Student: How does a nanobody grip a patch of helices and loops where opposite charges sit among exposed backbone groups? That is the problem posed by this DUF4347 domain-containing protein from an unclassified Okeania.

Target: MKNQDDRLSRSLKLDDRLPKAPGEGMLVAIAPDVEAIPTLEVGVRAGAKVLVLNPQRDSIAQITEAIGKSRISSLHLVSHGVSGSISLGGTVLSLANIQQYRQQLLEWGVSEILIYGCNVATKPEFLQVFHKLTGANIAASTKKVGNPVNGGSWELETVIGEVKSLLAF

Starting nanobody: QVQLVESGGGLVQAGGSLRLSCAASGSVSRPVKRGWYRQAPGKQRELVAAIGTSGSTTYADSVKGRFTISRDNAKNTVYLQMNSLKPGDTAVYYCNLVAMERHERVDYWGQGTQVTVSS

Predicted structure:
């Protein structure tokens, strides 16, 4: 940034300066019942914020709080997959309850959401509503997600909008 | 376009109070939240407080209980009431507006106002 100090670019492209860690601006929220959480924590990209969700609290509230405390541009949700739902421990987010979270979702202010949960994309209506309420572009999978050694893939082949973020892993 | 104008900074003794204001003009398609950040010399810019469109608030741990963010929607203005000020609160304070524009987060910033707390 040029001007001693960047004030001239602040309204549009303040965050374009380099170098940055590959995980800067990422929040990786991990459901508490996901296997091998310590291995996942080590495997996230450098600079990413990691939140292991507490199952005793509402999961959307925890994510909302974490986003509010940092400048997050991409949200990465690591969860068990159920068709058209994201199992976040204390909360299972689905079409049945997503409108209850409308105010929090509207206030997230993230550009992209990447969902690492098996089969979440098998109900595209869920993803479309999630996209509309958050304003974020979405990547998810209709397949098994996880380490290829165990027969999964980190590929998120179902995309709404344009997703530019690196994968968290 | 959005323009943000801070006011209310200045010099104050430790234990004193200041109230910052940030008036916004222009419009954005999808406002998300307004807030205050601060930057001391040689340090990174850090969040002080934020308020979402629902009225939900977030505070940095270092200011919780001493600072209060509020807004007046009719005047399109957010305020930061800063009580029990300490020398460590000395910084340039920037107001911030976060919006979603074409599915991207965009941050708008004010010019900054200096707050100096003397011992």
């Amino acid at each position: 940034m040029k001007n001693q100090d960047d004030r001239l670019s602040r309204s549009l492209k303040l965050d374009d300066r380099l170098p940055k860690a590959p995980g800067e601006g990422m929040l990786v929220a991990i459901a508490p019942d996901v296997e091998a959480i310590p291995t996942l924590e080590v495997g996230v990209r450098a600079g990413a914020k990691v939140l292991v969700l507490n199952p005793q609290r509402d999961s959307i509230a925890q994510i909302t709080e974490a986003i509010g405390k940092s400048r997050i541009s991409s949200l990465h949700l690591v969860s068990h997959g159920v068709s058209g739902s994201i199992s976040l421990g204390g909360t299972v987010l689905s079409l049945a309850n997503i409108q209850q979270y409308r105010q929090q979702l509207l206030e997230w202010g993230v550009s992209e959401i990447l969902i690492y949960g098996c089969n979440v994309a098998t109900k595209p209506e869920f993803l479309q509503v999630f996209h509309k309420l958050t304003g974020a572009n979405i990547a998810a999978s209709t397949k098994k997600v996880g380490n290829p050694v165990n027969g999964g893939s980190w590929e998120l082949e179902t995309v709404i909008g344009e997703v530019k973020s690196l994968l968290a892993f | 376009q959005v323009q943000l104008v801070e006011s209310g900074g200045g010099l104050v003794q430790a234990g004193g109070s200041l109230r910052l204001s940030c008036a916004a003009s222009g419009s954005v398609s999808r406002p998300v939240k307004r807030g205050w950040y601060r930057q001391a010399p040689g340090k990174q810019r850090e969040l002080v407080a934020a308020i979402g469109t629902s009225g939900s608030t977030t505070y940095a741990d270092s200011v919780k209980g001493r600072f209060t963010i509020s807004r007046d929607n009719a005047k399109n203005t957010v305020y930061l009431q800063m009580n029990s000020l300490k020398p460590g609160d000395t910084a340039v304070y920037y107001c911030n507006l976060v919006a979603m524009e074409r599915h991207e987060r965009v941050d708008y910033w004010g010019q900054g106002t200096q707050v100096t707390v003397s011992s």

Tutor: Polar groups give up water when buried, so they need well-placed partners. The structures and the direction of every binding change here are computed, with no measurement to confirm them. Numbering is sequential along each chain, not by an antibody scheme. Each round is compared with the baseline, the best design so far.

Student: What does S54A do in the binder's CDR2?

Tutor: It is predicted to be neutral, so the baseline stays. Alanine keeps serine's packing on target Gln103 and its backbone hydrogen bond to target Glu107. The side-chain bond to that glutamate goes, as does one from binder Thr53, apparently at little cost.

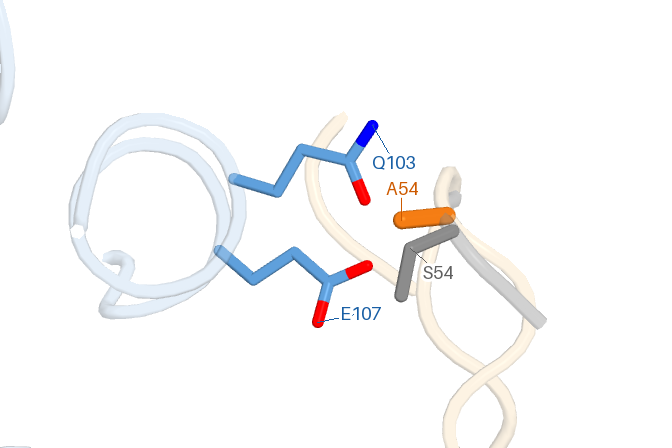
S54A beside target Gln103 and Glu107, with the old side chain gray, the new one orange and target residues blue. Each close-up shows one of several predicted models, with close polar atoms joined by dashes; the text counts only contacts that most of the models share.

Student: And E104I, in CDR3?

Tutor: It ranks far worse. Binder Glu104 only grazes target Ser111 and Lys164, yet with isoleucine no reliable pose emerges. Losing a negative charge near the lysine may matter, but such light contacts don't explain so large a drop.

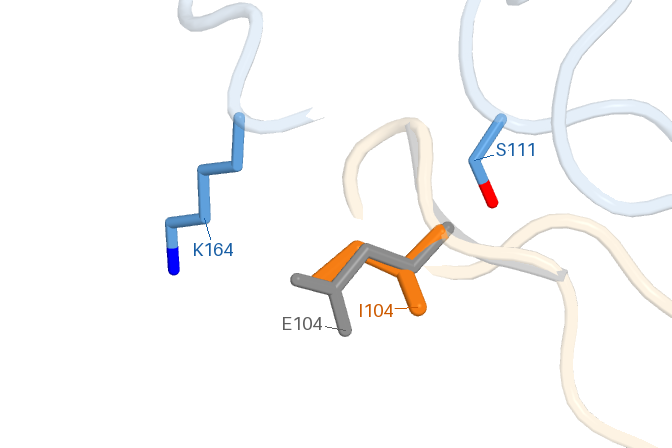
E104I with target Ser111 and Lys164.

Student: What about K33H in CDR1?

Tutor: That is predicted to be very harmful. Binder Lys33 just brushes target Ile67 and Gly68, and the histidine variant has no dependable placement. Perhaps a shorter, mostly uncharged ring cannot replace a long cation.

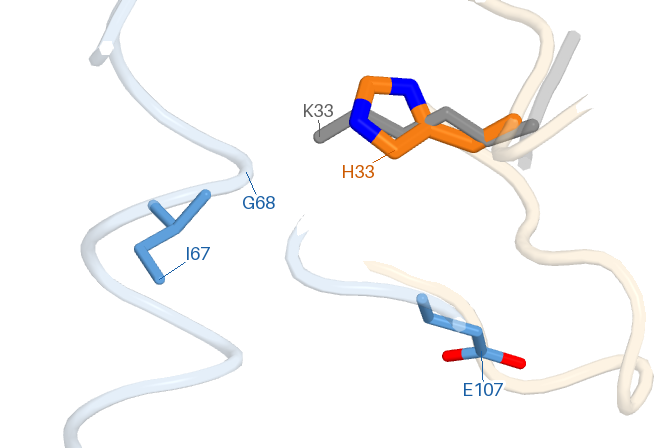
K33H with target Ile67, Gly68 and Glu107.

Student: Suppose the charge is reversed, with K33D?

Tutor: This also ranks far worse, again without a convincing pose. Lysine's faint contacts explain little, though aspartate may be unwelcome near the carbonyl oxygens at the end of a target helix.

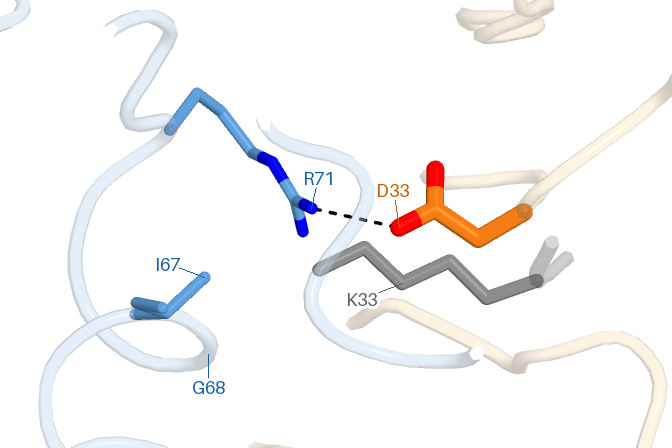
K33D with target Ile67, Gly68 and Arg71.

Student: How does R30G fare, earlier in CDR1?

Tutor: It is predicted to impair binding severely. Binder Arg30 hydrogen-bonds to the backbone of target Leu133, while the glycine variant cannot be placed with confidence. Glycine removes that side chain and may also loosen the loop.

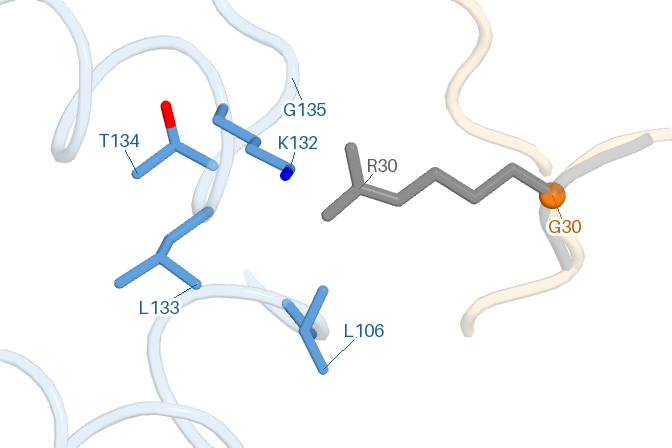
R30G, laid onto the earlier design's pose, with target Leu106, Lys132, Leu133, Thr134 and Gly135.

Student: What happens with K33R?

Tutor: It is predicted to improve binding and becomes the baseline. Where lysine hardly meets the target, arginine hydrogen-bonds to the backbone of target Glu107 and Trp108. Its guanidinium group reaches farther and offers several donors, which probably suits the carbonyls at this helix end.

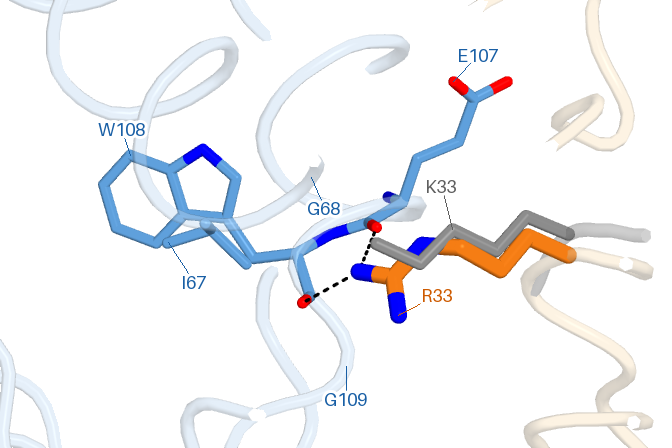
K33R with target Ile67, Gly68, Glu107, Trp108 and Gly109.

Student: Then R33S, from that baseline?

Tutor: It ranks far worse, with no trustworthy pose, so Arg33 stays. Serine can donate a hydrogen bond, but is presumably too short to reach the target backbone that arginine holds.

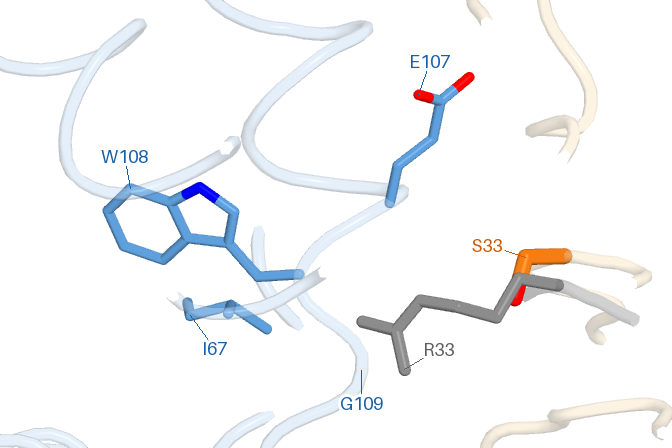
R33S with target Ile67, Glu107, Trp108 and Gly109.

Student: What does T53I do in CDR2?

Tutor: The swap is predicted to be harmless, but brings no gain and isn't kept. Threonine's hydrogen bond to target Glu107 gives way to isoleucine packing against that residue, and the pose shifts. This hydroxyl seems dispensable.

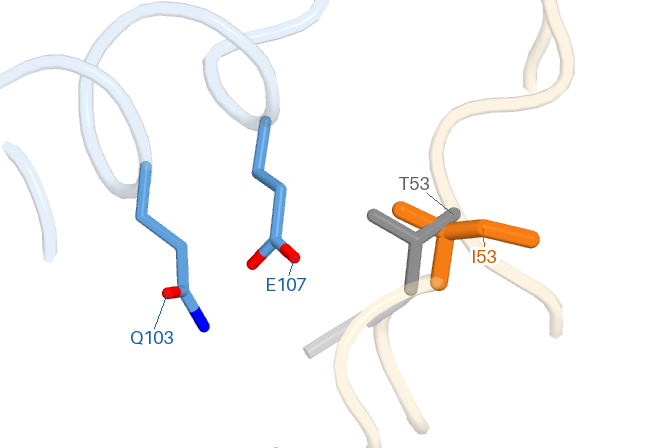
T53I with target Gln103 and Glu107.

Student: And S56R, in the same loop?

Tutor: It ranks about level, leaving the baseline unchanged. Serine hydrogen-bonds to target Glu107; arginine forms a salt bridge with it and rests against target Gln104, in a shifted pose. The cost of desolvating and ordering a long side chain may cancel the attraction.

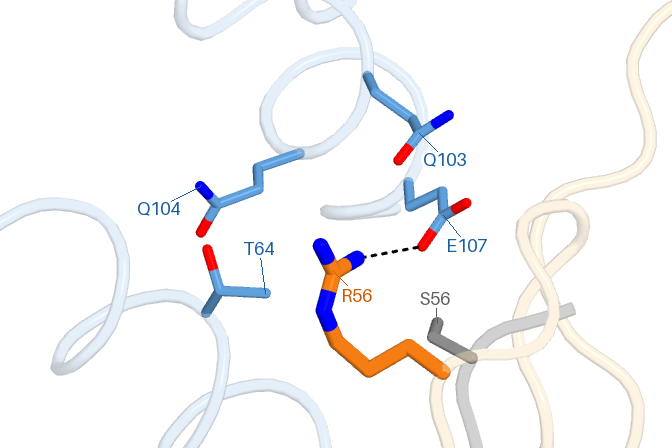
S56R with target Thr64, Gln103, Gln104 and Glu107.

Student: Back in CDR1, what about V32D?

Tutor: It is predicted to be strongly deleterious. Binder Val32 lies against target Glu107 and Gly109, and with aspartate no credible pose is found. A likely reason is that it puts a partly buried negative charge beside a glutamate.

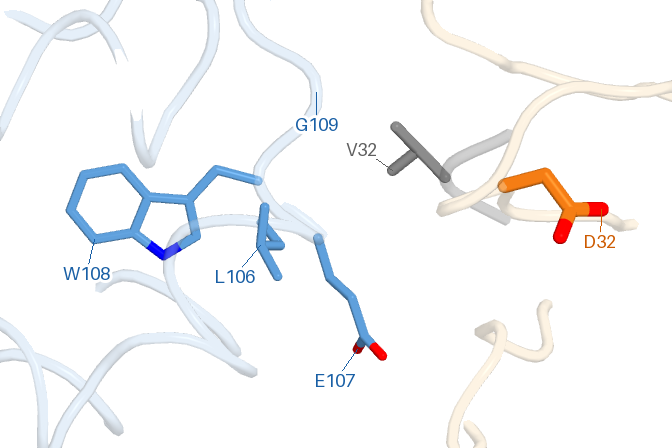
V32D, laid onto the earlier design's pose, with target Leu106, Glu107, Trp108 and Gly109.

Student: How does G52L rank, in CDR2?

Tutor: Far worse. Glycine scarcely meets target Glu107, whereas leucine packs against it, and binder Trp109 gains contact with target Leu12. But binder Ser56 loses its hydrogen bond to the glutamate. The extra bulk may disturb how CDR2 sits, so added contact need not help.

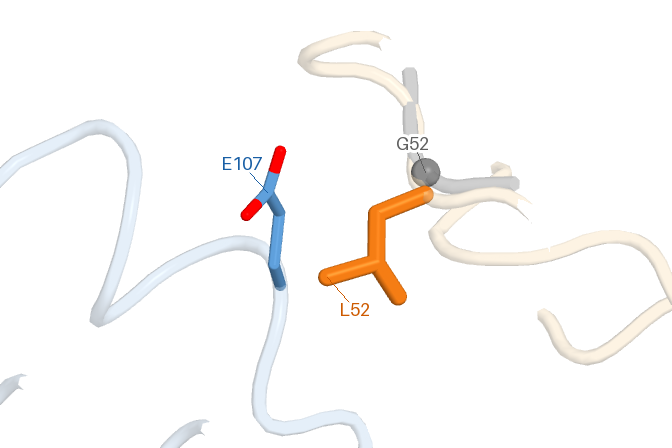
G52L with target Glu107.

Student: What about E104L in CDR3?

Tutor: It is predicted to be harmful. In the current baseline, binder Glu104 forms a salt bridge with target Lys164, while leucine merely skims target Ser111. Both hydrophobic replacements lose ground, which suggests the charge is useful here.

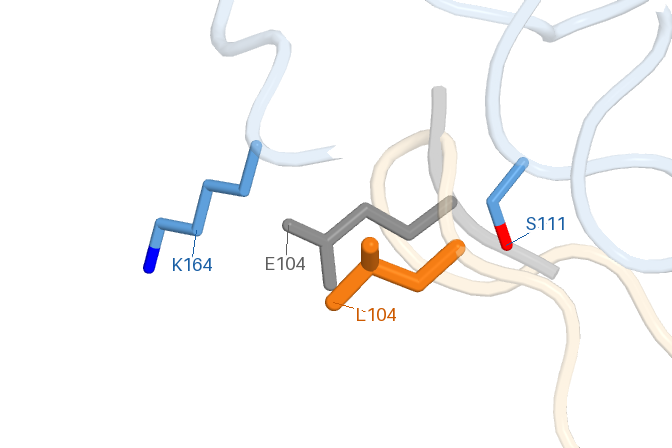
E104L with target Ser111 and Lys164.

Student: And D107S, farther along the binder's CDR3?

Tutor: That ranks far worse. Binder Asp107, salt-bridged to target Arg71 in the starting design, only grazes it in this baseline. With serine the pose moves: position 107 brushes target Lys13 and Asp16, and binder Tyr108 settles against Lys13. Even a loosely paired acid may help orient the loop.

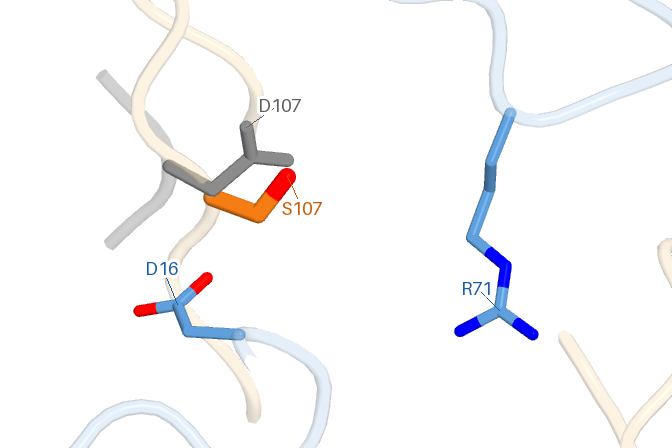
D107S with target Asp16 and Arg71.

Student: What does S54N do in CDR2?

Tutor: It is predicted to impair binding greatly. Serine fits against target Gln103 and Glu107, hydrogen-bonding to the latter, but asparagine yields no reliable pose. Since alanine is tolerated, size probably matters more here than hydrogen bonding.

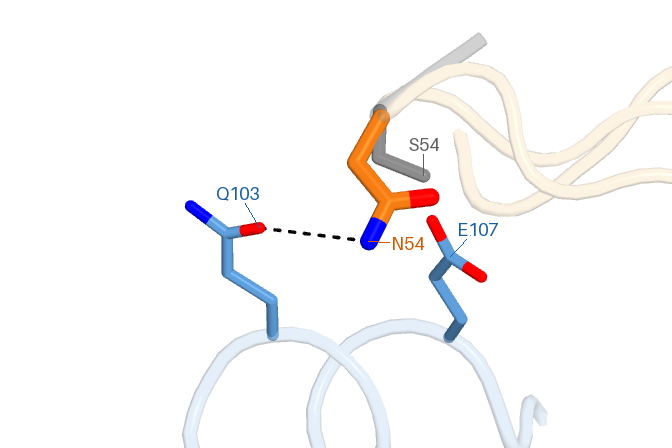
S54N with target Gln103 and Glu107.

Student: How about D107E on the binder?

Tutor: This swap is predicted to be beneficial and joins the baseline. Aspartate's marginal contact with target Arg71 becomes a salt bridge, and binder Arg105 gains packing on target Ser73. The extra methylene plausibly gives the same charge the reach it needs.

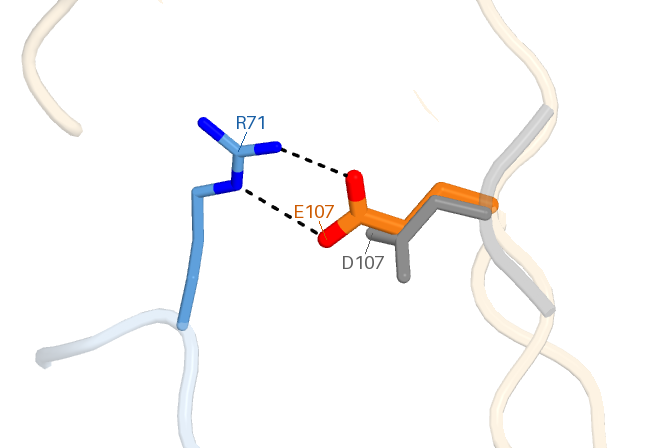
D107E with target Arg71.

Student: And R33G in CDR1?

Tutor: It ranks far worse and is dropped. Arginine's bonds to the backbone of target Glu107 and Trp108 vanish, and glycine makes no lasting contact. The pose shifts, and binder Arg105 loses its hydrogen bond to the backbone of target Ile72, so Arg33 may help position the wider interface.

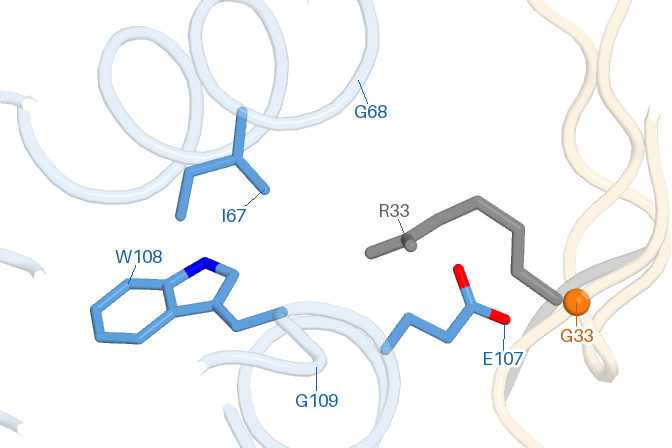
R33G with target Ile67, Gly68, Glu107, Trp108 and Gly109.

Student: Which design is best overall?

Tutor: The one carrying K33R/D107E. It ranks far better than the start, though its predicted interface is only moderately confident.

Final nanobody: QVQLVESGGGLVQAGGSLRLSCAASGSVSRPVRRGWYRQAPGKQRELVAAIGTSGSTTYADSVKGRFTISRDNAKNTVYLQMNSLKPGDTAVYYCNLVAMERHERVEYWGQGTQVTVSS

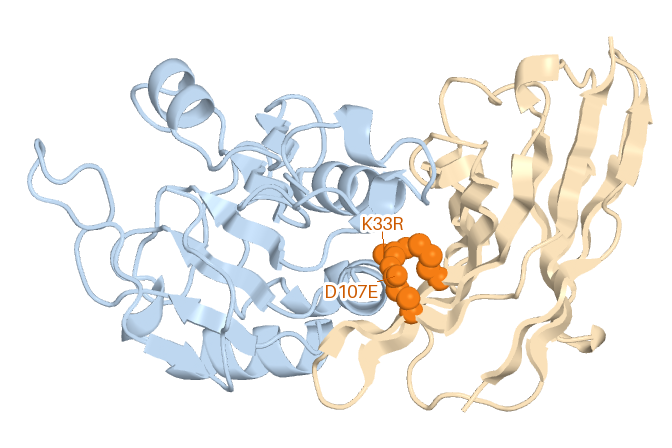
The whole final complex, with the target pale blue, the binder pale orange and side chains that differ from the start as orange spheres.

Student: So what does this target want from a binder?

Tutor: The predictions favor long donors that reach its backbone: binder Arg33 for target Glu107 and Trp108, and binder Arg30 for target Leu133. They favor CDR3 acids facing its basic residues, with binder Glu104 at target Lys164 and binder Glu107 at target Arg71. Binder Met100, His103 and Arg105 also line the interface, though no swap tests them.

Around target Glu107, they favor uncharged valine at binder position 32, glycine at 52 and a small residue at 54, while the swaps at 53 and 56 make little difference. They argue against shortening either CDR1 arginine, putting aspartate at 32 or 33, crowding 52 or 54, and neutralizing either of those CDR3 acids.